# Designing an antibody Fv against a glyoxalase family protein

The target is a glyoxalase/bleomycin resistance/dioxygenase family protein from a Gammaproteobacteria bacterium.

Target sequence: MKLHLSLSVNDFDASVAFYSRLFRLEPKVLKDGYAKWDVEEPPVNFAIEQGAGTQGVDHLGIQADSDEELDELASRVRESGQPFLDVERLDCCHARMDKAWVKGMADEKWEVFLTHRHDLEEYGETQGEALSAL

Starting heavy and light chains, each numbered sequentially: VH: EVQLVESGGGLVQPGGSLRLSCAASGFTRESYNDHWVRQAPGKGLEWVGAIWKVFGFMNYADSVKGRFTISADTSKNTAYLQMNSLRAEDTAVYYCARQDSRSIHDALEYWGQGTLVTVSS VL: DIQMTQSPSSLSASVGDRVTITCRASQVINDGLAWYQQKPGKAPKLLIYADDEAESGVPSRFSGSGSGTDFTLTISSLQPEDFATYYCQQNYNNVLTFGQGTKVEIK

Predicted complex (target, then binder):
């Protein structure tokens, strides 16, 4: 598991430059209006998105490494007593958890999700164009 | 003491537009998801769509996708159904209903009285 | 999309009868099934949620059962006020689906 942070920024290019210097790391994913760093120390999935309004933390998250971890996190979300939203994908004849959202106590959003390789061709070869962070 | 009241129904021609409102009162706030359900004369219940306003997520039945839009104004405790490109088969009583966004059960606990939309030449 | 099939479409029964209505989903559902009662000219009223949990104020003669794809609403002793149309409802990936309804009429 690793922590996820997603910020909404209005000056995307300046923000990419700042966070690359802060982490001493180039973005793992860089595309129009979206950038992501995989920070190893501490382990963080850090993303920024081009916004046009209020800047700041868009959401926080927990990235699971397996379906079992995701299912466990989703059960915690459901049992929290907070507003939540489950998003599923169809797997043959059964629903399978894709992600879940929960409202935090400071009105922030938390996403619990599993990052899968979307496509080995894109994953291995086109880092700047790979992945949806939407 | 909680209440949902729909308004904005009426007669409209095919291809026209209409906006329905669902005013909520007596609720303690935004811990609810707002749903729209319709019932054509002599027919069963059909889910139209909903807004999970805490997360800014909306979803719609395939029969209305692209034509209907659900929104909410939390400052007025009101949900809206904007209906565009109306067809005769959209003729129905439209209910708003509320689902507790903290519940793992997808039951619609509270219902309004309904507002009639008639789409006819 | 999940389809919900109710049986029967209608039935006639006498006061005091045991009435059973079934609902079948086209796929296994995990988020619980709800049952609603609707009288003519009125909004639906929630009876049962989470397959078998009664909503507050619902008479004990109403019970839900079932799991997976097959669900049942039972009225153990039909009362005059129970003549209505009943709907099941499920949620799959944030799309709600109702059964077509079962009309319960006086014999």
């Amino acid at each position: 598991m690793k922590l996820h942070l997603s910020l909404s920024v209005n000056d995307f290019d300046a923000s990419v430059a700042f966070y690359s210097r802060l982490f001493r790391l180039e973005p793992k994913v860089l595309k129009d209006g979206y950038a992501k760093w995989d920070v190893e120390e501490p382990p963080v999935n850090f993303a920024i998105e081009q916004g046009a309004g209020t800047q700041g933390v868009d959401h926080l998250g927990i990235q699971a490494d397996s379906d079992e971890e995701l299912d466990e996190l989703a059960s915690r979300v459901r049992e929290s007593g907070q507003p939540f939203l489950d998003v599923e994908r169809l797997d043959c004849c059964h629903a399978r958890m894709d992600k879940a959202w929960v409202k935090g106590m400071a009105d922030e959003k938390w996403e619990v999700f599993l990052t899968h390789r979307h496509d080995l061709e894109e994953y291995g070869e086109t880092q700047g164009e790979a992945l949806s962070a939407l | 003491e909680v209440q949902l009241v729909e308004s904005g129904g009426g007669l409209v021609q095919p291809g026209g537009s209409l906006r329905l409102s669902c005013a909520a009162s007596g609720f303690t706030r935004e811990s609810y998801n707002d749903h729209w359900v319709r019932q054509a004369p002599g027919k069963g219940l059909e889910w139209v769509g909903a807004i999970w306003k805490v997360f800014g997520f909306m979803n719609y039945a395939d029969s209305v996708k692209g034509r209907f839009t659900i929104s909410a104004d939390t400052s007025k405790n009101t949900a809206y159904l904007q209906m565009n490109s109306l067809r005769a088969e959209d003729t129905a009583v439209y209910y708003c209903a509320r689902q507790d966004s903290r519940s793992i059960h997808d039951a619609l606990e509270y219902w309004g009285q309904g507002t009639l939309v008639t789409v006819s030449s | 999309d999940i389809q919900m099939t109710q049986s029967p479409s209608s039935l006639s029964a006498s006061v005091g009868d045991r009435v059973t209505i079934t609902c079948r989903a086209s796929q296994v559902i995990n988020d619980g099934l709800a049952w609603y009662q609707q009288k003519p000219g009125k909004a639906p009223k929630l009876l049962i949620y989470a397959d078998d949990e009664a909503e507050s104020g619902v008479p004990s003669r109403f019970s839900g059962s079932g799991s997976g794809t097959d669900f049942t609403l039972t009225i153990s002793s039909l009362q005059p006020e129970d003549f209505a149309t009943y709907y099941c409802q499920q949620n799959y990936n944030n799309v709600l689906t109702f059964g077509q309804g079962t009309k319960v009429e006086i014999k």

All structures and binding outcomes here are computed predictions, not measurements.

## 1. Heavy S101W

Heavy S101, in CDR-H3, rests against target P83 and pairs backbone to backbone with target F84. What does S101W do to binding?

Prediction: Decline, and a large one. The variant has no reliable bound pose. Tryptophan is probably too bulky for a spot where the backbones come close enough to hydrogen-bond. The starting design remains the reference, the best so far.

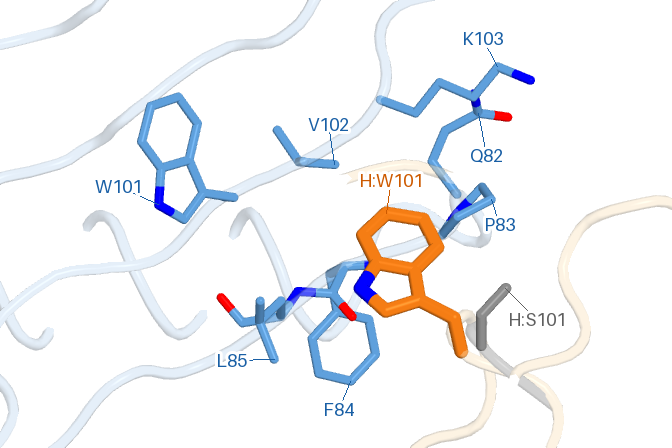
Heavy S101W overlaid on the reference pose, with the old side chain gray, the new one orange, and target residues including P83, F84 and L85 blue. Throughout, dashed lines are the polar contacts of just the one model drawn; the description keeps to bonds found in a majority of the models.

## 2. Heavy S103F

Heavy S103, also in CDR-H3, only grazes target F84. If we introduce S103F, should we expect the binder to improve?

Prediction: No, expect a decline. Two aromatic rings can pack well together, but this variant cannot be placed with confidence, so the loop may lack room for the added ring. The swap is dropped.

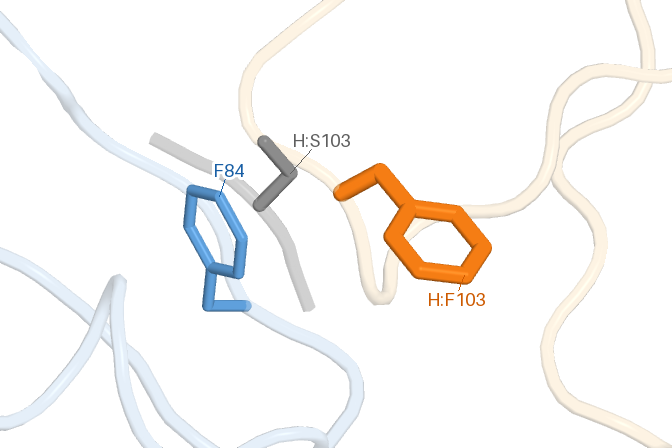
Heavy S103F beside target F84.

## 3. Heavy I104D

Heavy I104, in CDR-H3, lies against target R78 and F84. How would binding shift with I104D?

Prediction: It would likely weaken sharply. No dependable pose emerges. Although aspartate could pair with arginine, this site seems to need nonpolar bulk against the ring of F84 and the carbon chain of R78. Isoleucine stays.

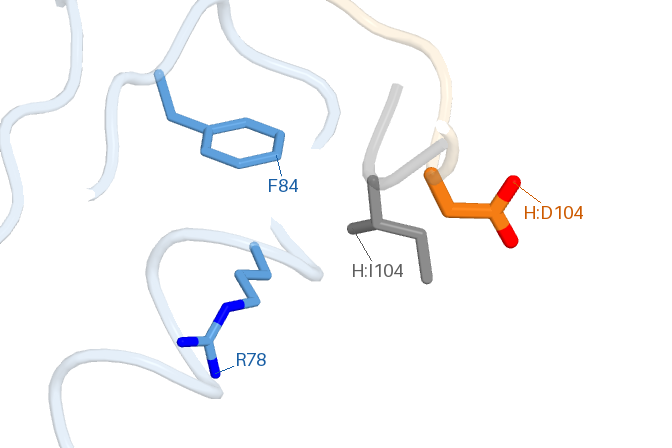
Heavy I104D overlaid on the reference pose, with target R78 and F84.

## 4. Light N93Y

Light N93, in CDR-L3, touches target E88 and hydrogen-bonds to its backbone. What verdict describes the effect of N93Y on binding?

Prediction: Decline. The variant's placement is uncertain. A long tyrosine probably cannot reproduce the short amide's hydrogen bond. The reference is unchanged.

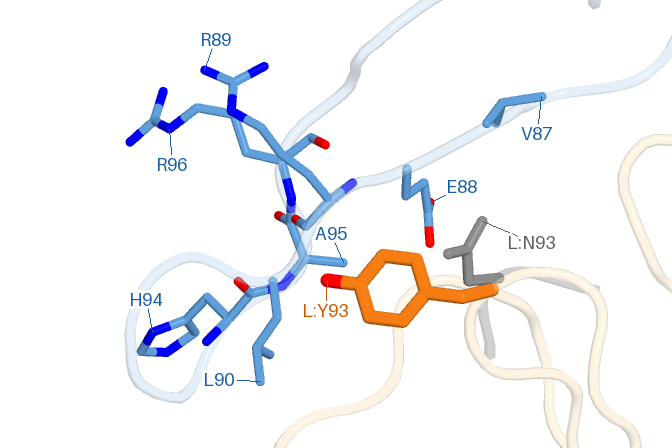
Light N93Y overlaid on the reference pose, near target V87, E88, R89 and L90.

## 5. Heavy R102Y

Heavy R102, in CDR-H3, lies along the target loop of G81, Q82 and P83. Should we expect R102Y to help?

Prediction: No, expect a decline. Tyrosine keeps the contacts with Q82 and P83 but loses G81. Flexible arginine may follow this loop better than a rigid ring, and it is retained.

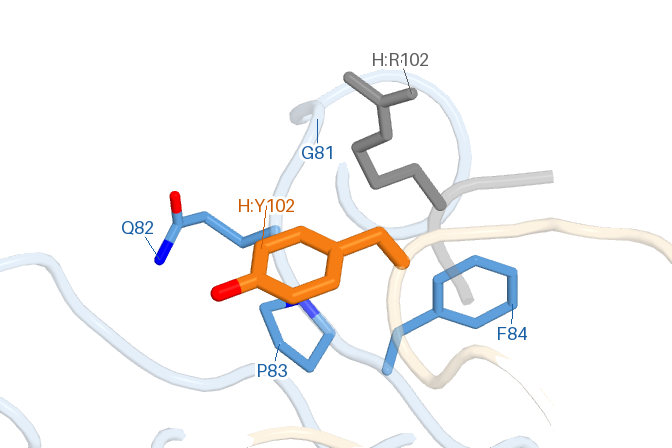
Heavy R102Y with target G81, Q82, P83 and F84.

## 6. Light N94K

Light N94, in CDR-L3, hydrogen-bonds to the backbone of target D86. How would binding respond to N94K?

Prediction: It would likely weaken greatly. No convincing pose is found, despite the acidic target residue nearby. Lysine may be too long to preserve the backbone bond, so asparagine stays.

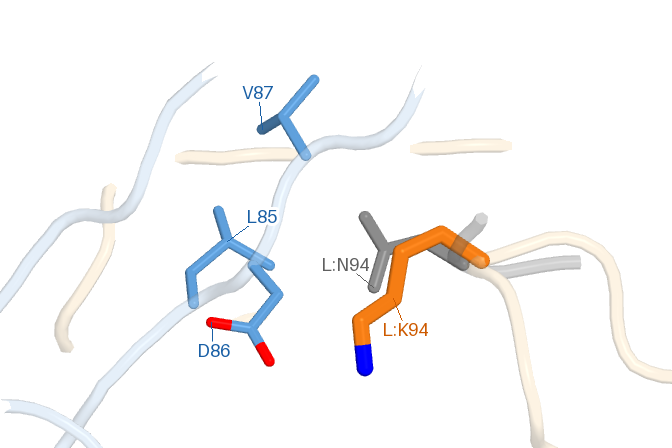
Light N94K overlaid on the reference pose, with target L85, D86 and V87.

## 7. Light D31A

Light D31, in CDR-L1, sits close to target E88, another negative charge. What is the consequence of D31A for binding?

Prediction: Decline. Alanine removes the like-charge pairing but makes no lasting target contact. Removing the charge is apparently not enough, and a polar side chain may be useful here. The swap is set aside.

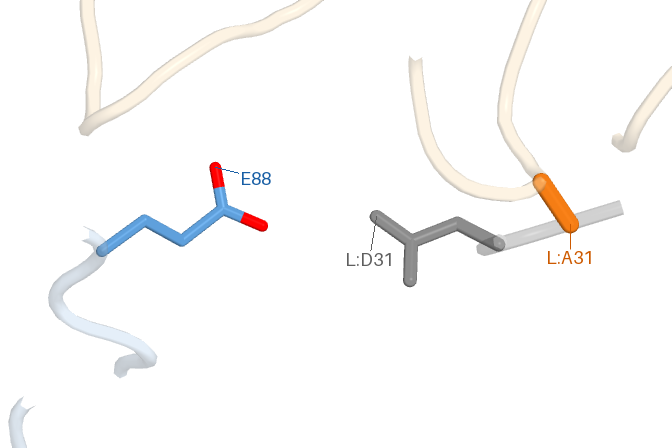
Light D31A beside target E88.

## 8. Heavy E30R

Heavy E30, in CDR-H1, has no consistent contact with the target. If we introduce E30R, should the binder improve?

Prediction: No, expect a large decline. The pose becomes unreliable, and direct contacts do not explain why. Repulsion from nearby target K103 is one possibility. The starting design is still the reference.

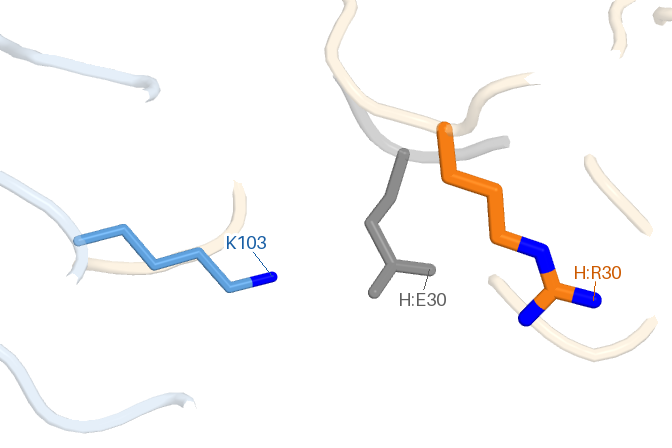
Heavy E30R overlaid on the reference pose, with target K103.

## 9. Heavy V54A

Heavy V54, in CDR-H2, touches target P83 and K103. How would binding shift if the binder took on V54A?

Prediction: It would probably strengthen. Alanine still touches K103, and its backbone now hydrogen-bonds to that residue, while the P83 contact drops away in this variant. The smaller side chain may let the loop settle closer. This variant becomes the reference.

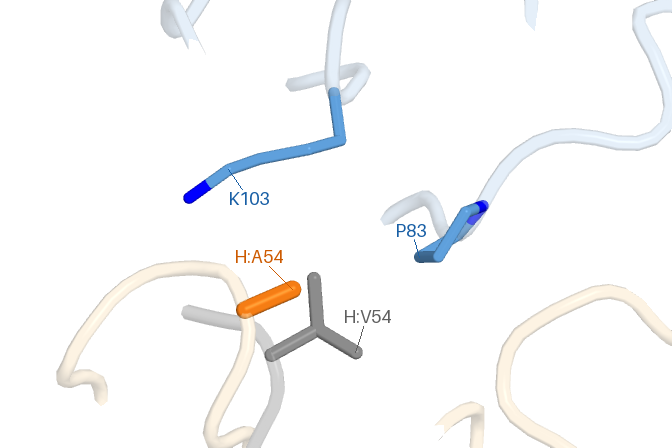
Heavy V54A with target P83 and K103.

## 10. Light N30L

Light N30, in CDR-L1, makes no lasting target contact. What effect does N30L have on binding?

Prediction: None to speak of. Leucine finds no partner either, which probably explains the similar result, although neighboring light D31 again sits near the like charge of target E88. The swap is not kept.

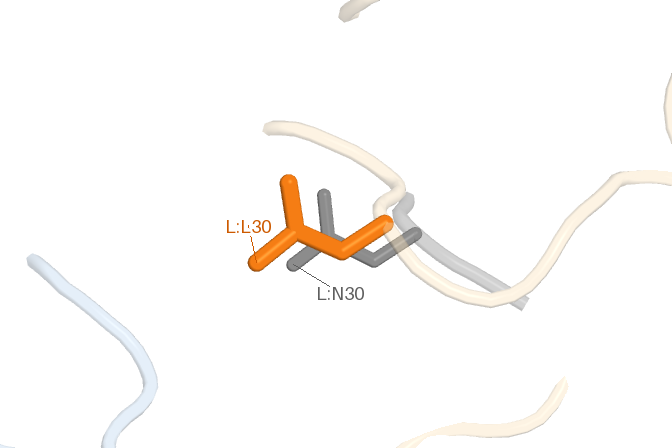
Light N30L, with no target residue close enough to draw.

## 11. Light D31H

In the current reference, light D31 has no consistent target contact. Should we expect D31H to improve the binder?

Prediction: Yes, improvement expected. Histidine rests against target D86 and hydrogen-bonds to target E88. More of CDR-L1 joins in: light Q27 meets target L90, light V28 meets target H94, and light N30 hydrogen-bonds to target E88.

Like alanine, histidine removes a negative charge, but it can also donate a hydrogen bond to this acidic patch, which may draw the loop in. The swap joins heavy V54A in the reference.

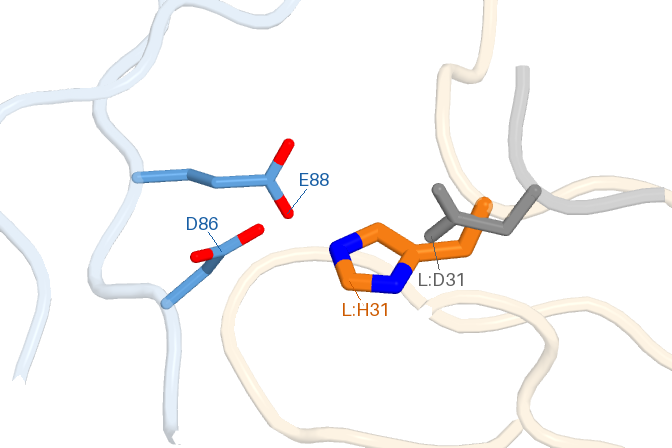
Light D31H with target D86 and E88.

## 12. Light N30L with light H31 present

Light N30 now hydrogen-bonds to target E88 and to the backbone of target A95, which it also leans against. How would binding shift with N30L in this setting?

Prediction: It would probably not shift. Leucine gives up those bonds but packs against target E88, A95 and R96, while heavy A54 picks up contact with target K103. The packing seems to offset the lost bonds. The reference keeps asparagine.

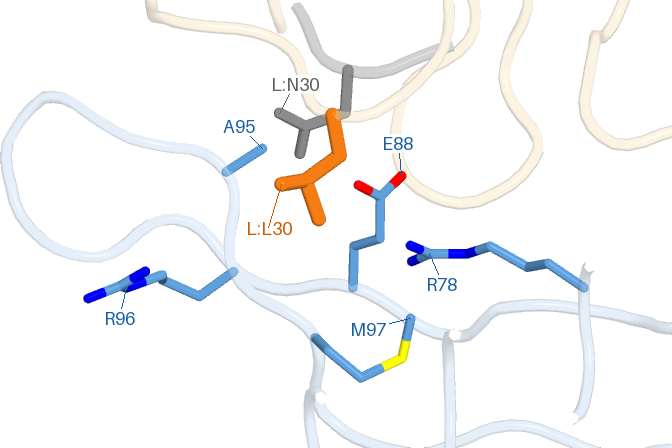
Light N30L with target R78, E88, A95, R96 and M97.

## 13. Light I29L

Light I29, in CDR-L1, has no regular partner on the target. What verdict sums up the effect of I29L on binding?

Prediction: Improvement. Leucine makes no steady contact either, but light H31 gains a hydrogen bond to target D86, while light N30 loses its bond to the target A95 backbone. The benefit is presumably indirect, perhaps through a change in loop shape. The swap enters the reference.

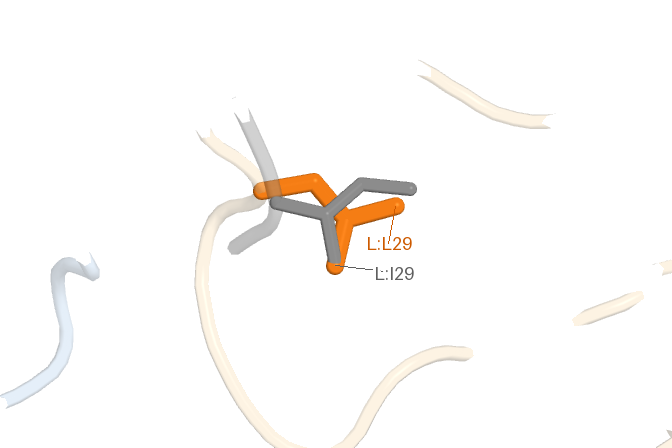
Light I29L, with no target residue near enough to show.

## 14. Light Y92H

Light Y92, in CDR-L3, nestles against target E88, R89, L90 and A95 and hydrogen-bonds to the L90 backbone. If we introduce Y92H, should we expect a gain?

Prediction: No, expect a decline. Histidine only brushes E88, L90 and A95. Heavy A54 also loses contact with target P83, light Q27 parts from target L90, and light V28 loses its backbone bond to target C93. The smaller ring probably lacks the necessary reach, and tyrosine stays.

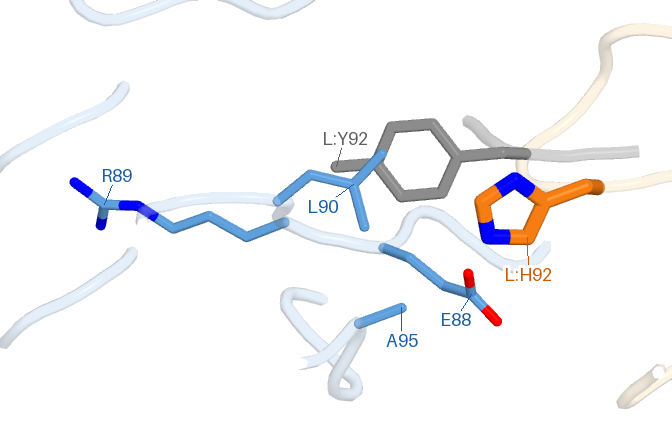
Light Y92H with target E88, R89, L90 and A95.

## 15. Light Y92T

The reference's light Y92 still contacts target E88, R89, L90 and A95. How would binding change with Y92T?

Prediction: It would likely weaken sharply. Threonine scarcely reaches E88, L90 and A95. Light Q27 loses target L90, and light V28 loses both its contact with target H94 and its backbone bond to target A95. Together, the two swaps suggest that tyrosine's long aromatic side chain fills this site and helps hold CDR-L1 against the target. The reference stands.

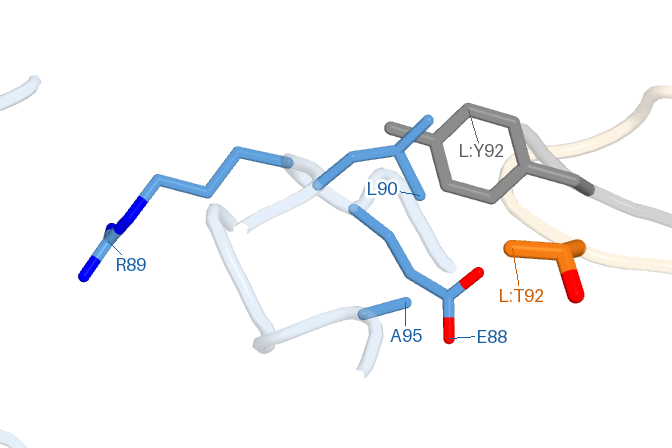
Light Y92T with target E88, R89, L90 and A95.

## Which design comes out best?

The design carrying heavy V54A and light I29L/D31H is predicted to bind far better than the start, with moderate confidence in its modelled interface.

Final sequences: VH: EVQLVESGGGLVQPGGSLRLSCAASGFTRESYNDHWVRQAPGKGLEWVGAIWKAFGFMNYADSVKGRFTISADTSKNTAYLQMNSLRAEDTAVYYCARQDSRSIHDALEYWGQGTLVTVSS VL: DIQMTQSPSSLSASVGDRVTITCRASQVLNHGLAWYQQKPGKAPKLLIYADDEAESGVPSRFSGSGSGTDFTLTISSLQPEDFATYYCQQNYNNVLTFGQGTKVEIK

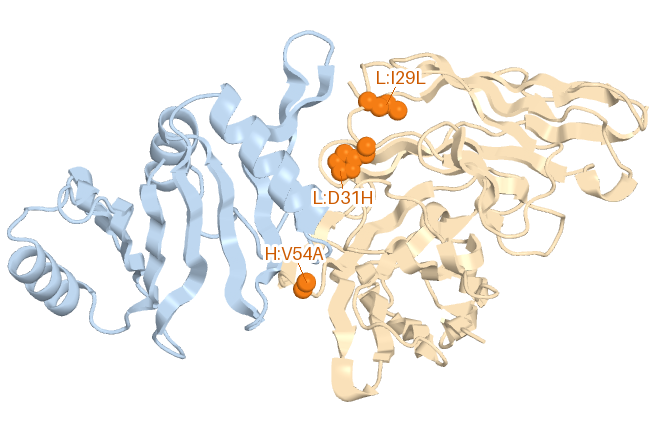
The final complex, with the target pale blue, the binder pale orange, and the side chains changed by heavy V54A and light I29L/D31H as orange spheres.

## What does this target want from a binder?

The predictions favor a binder that follows the target from P83 to L90, combining packing with hydrogen bonds to its backbone. In the heavy chain, that means small S101 against target P83 and F84, flexible R102 along the preceding loop, and nonpolar I104 on target R78 and F84. Alanine is preferred over valine at heavy position 54, beside target K103. Aromatic heavy W52, F55 and F57 cover target L85, with F55 also reaching target W101 and its neighbors, though no swap tests them.

In the light chain, the predictions favor tyrosine at position 92 and compact asparagines at 93 and 94 for bonding to the target backbone. Histidine at 31 suits the acidic target D86 and E88, leucine at 29 appears to help indirectly, and position 30 accepts either asparagine or leucine.

They disfavor bulky rings at heavy 101, 102 and 103 or light 93, aspartate at heavy 104, lysine at light 94, and shrinking light 92 or trimming light 31 to alanine. They also argue against reversing the charge of heavy E30, even though it makes no lasting contact with the target.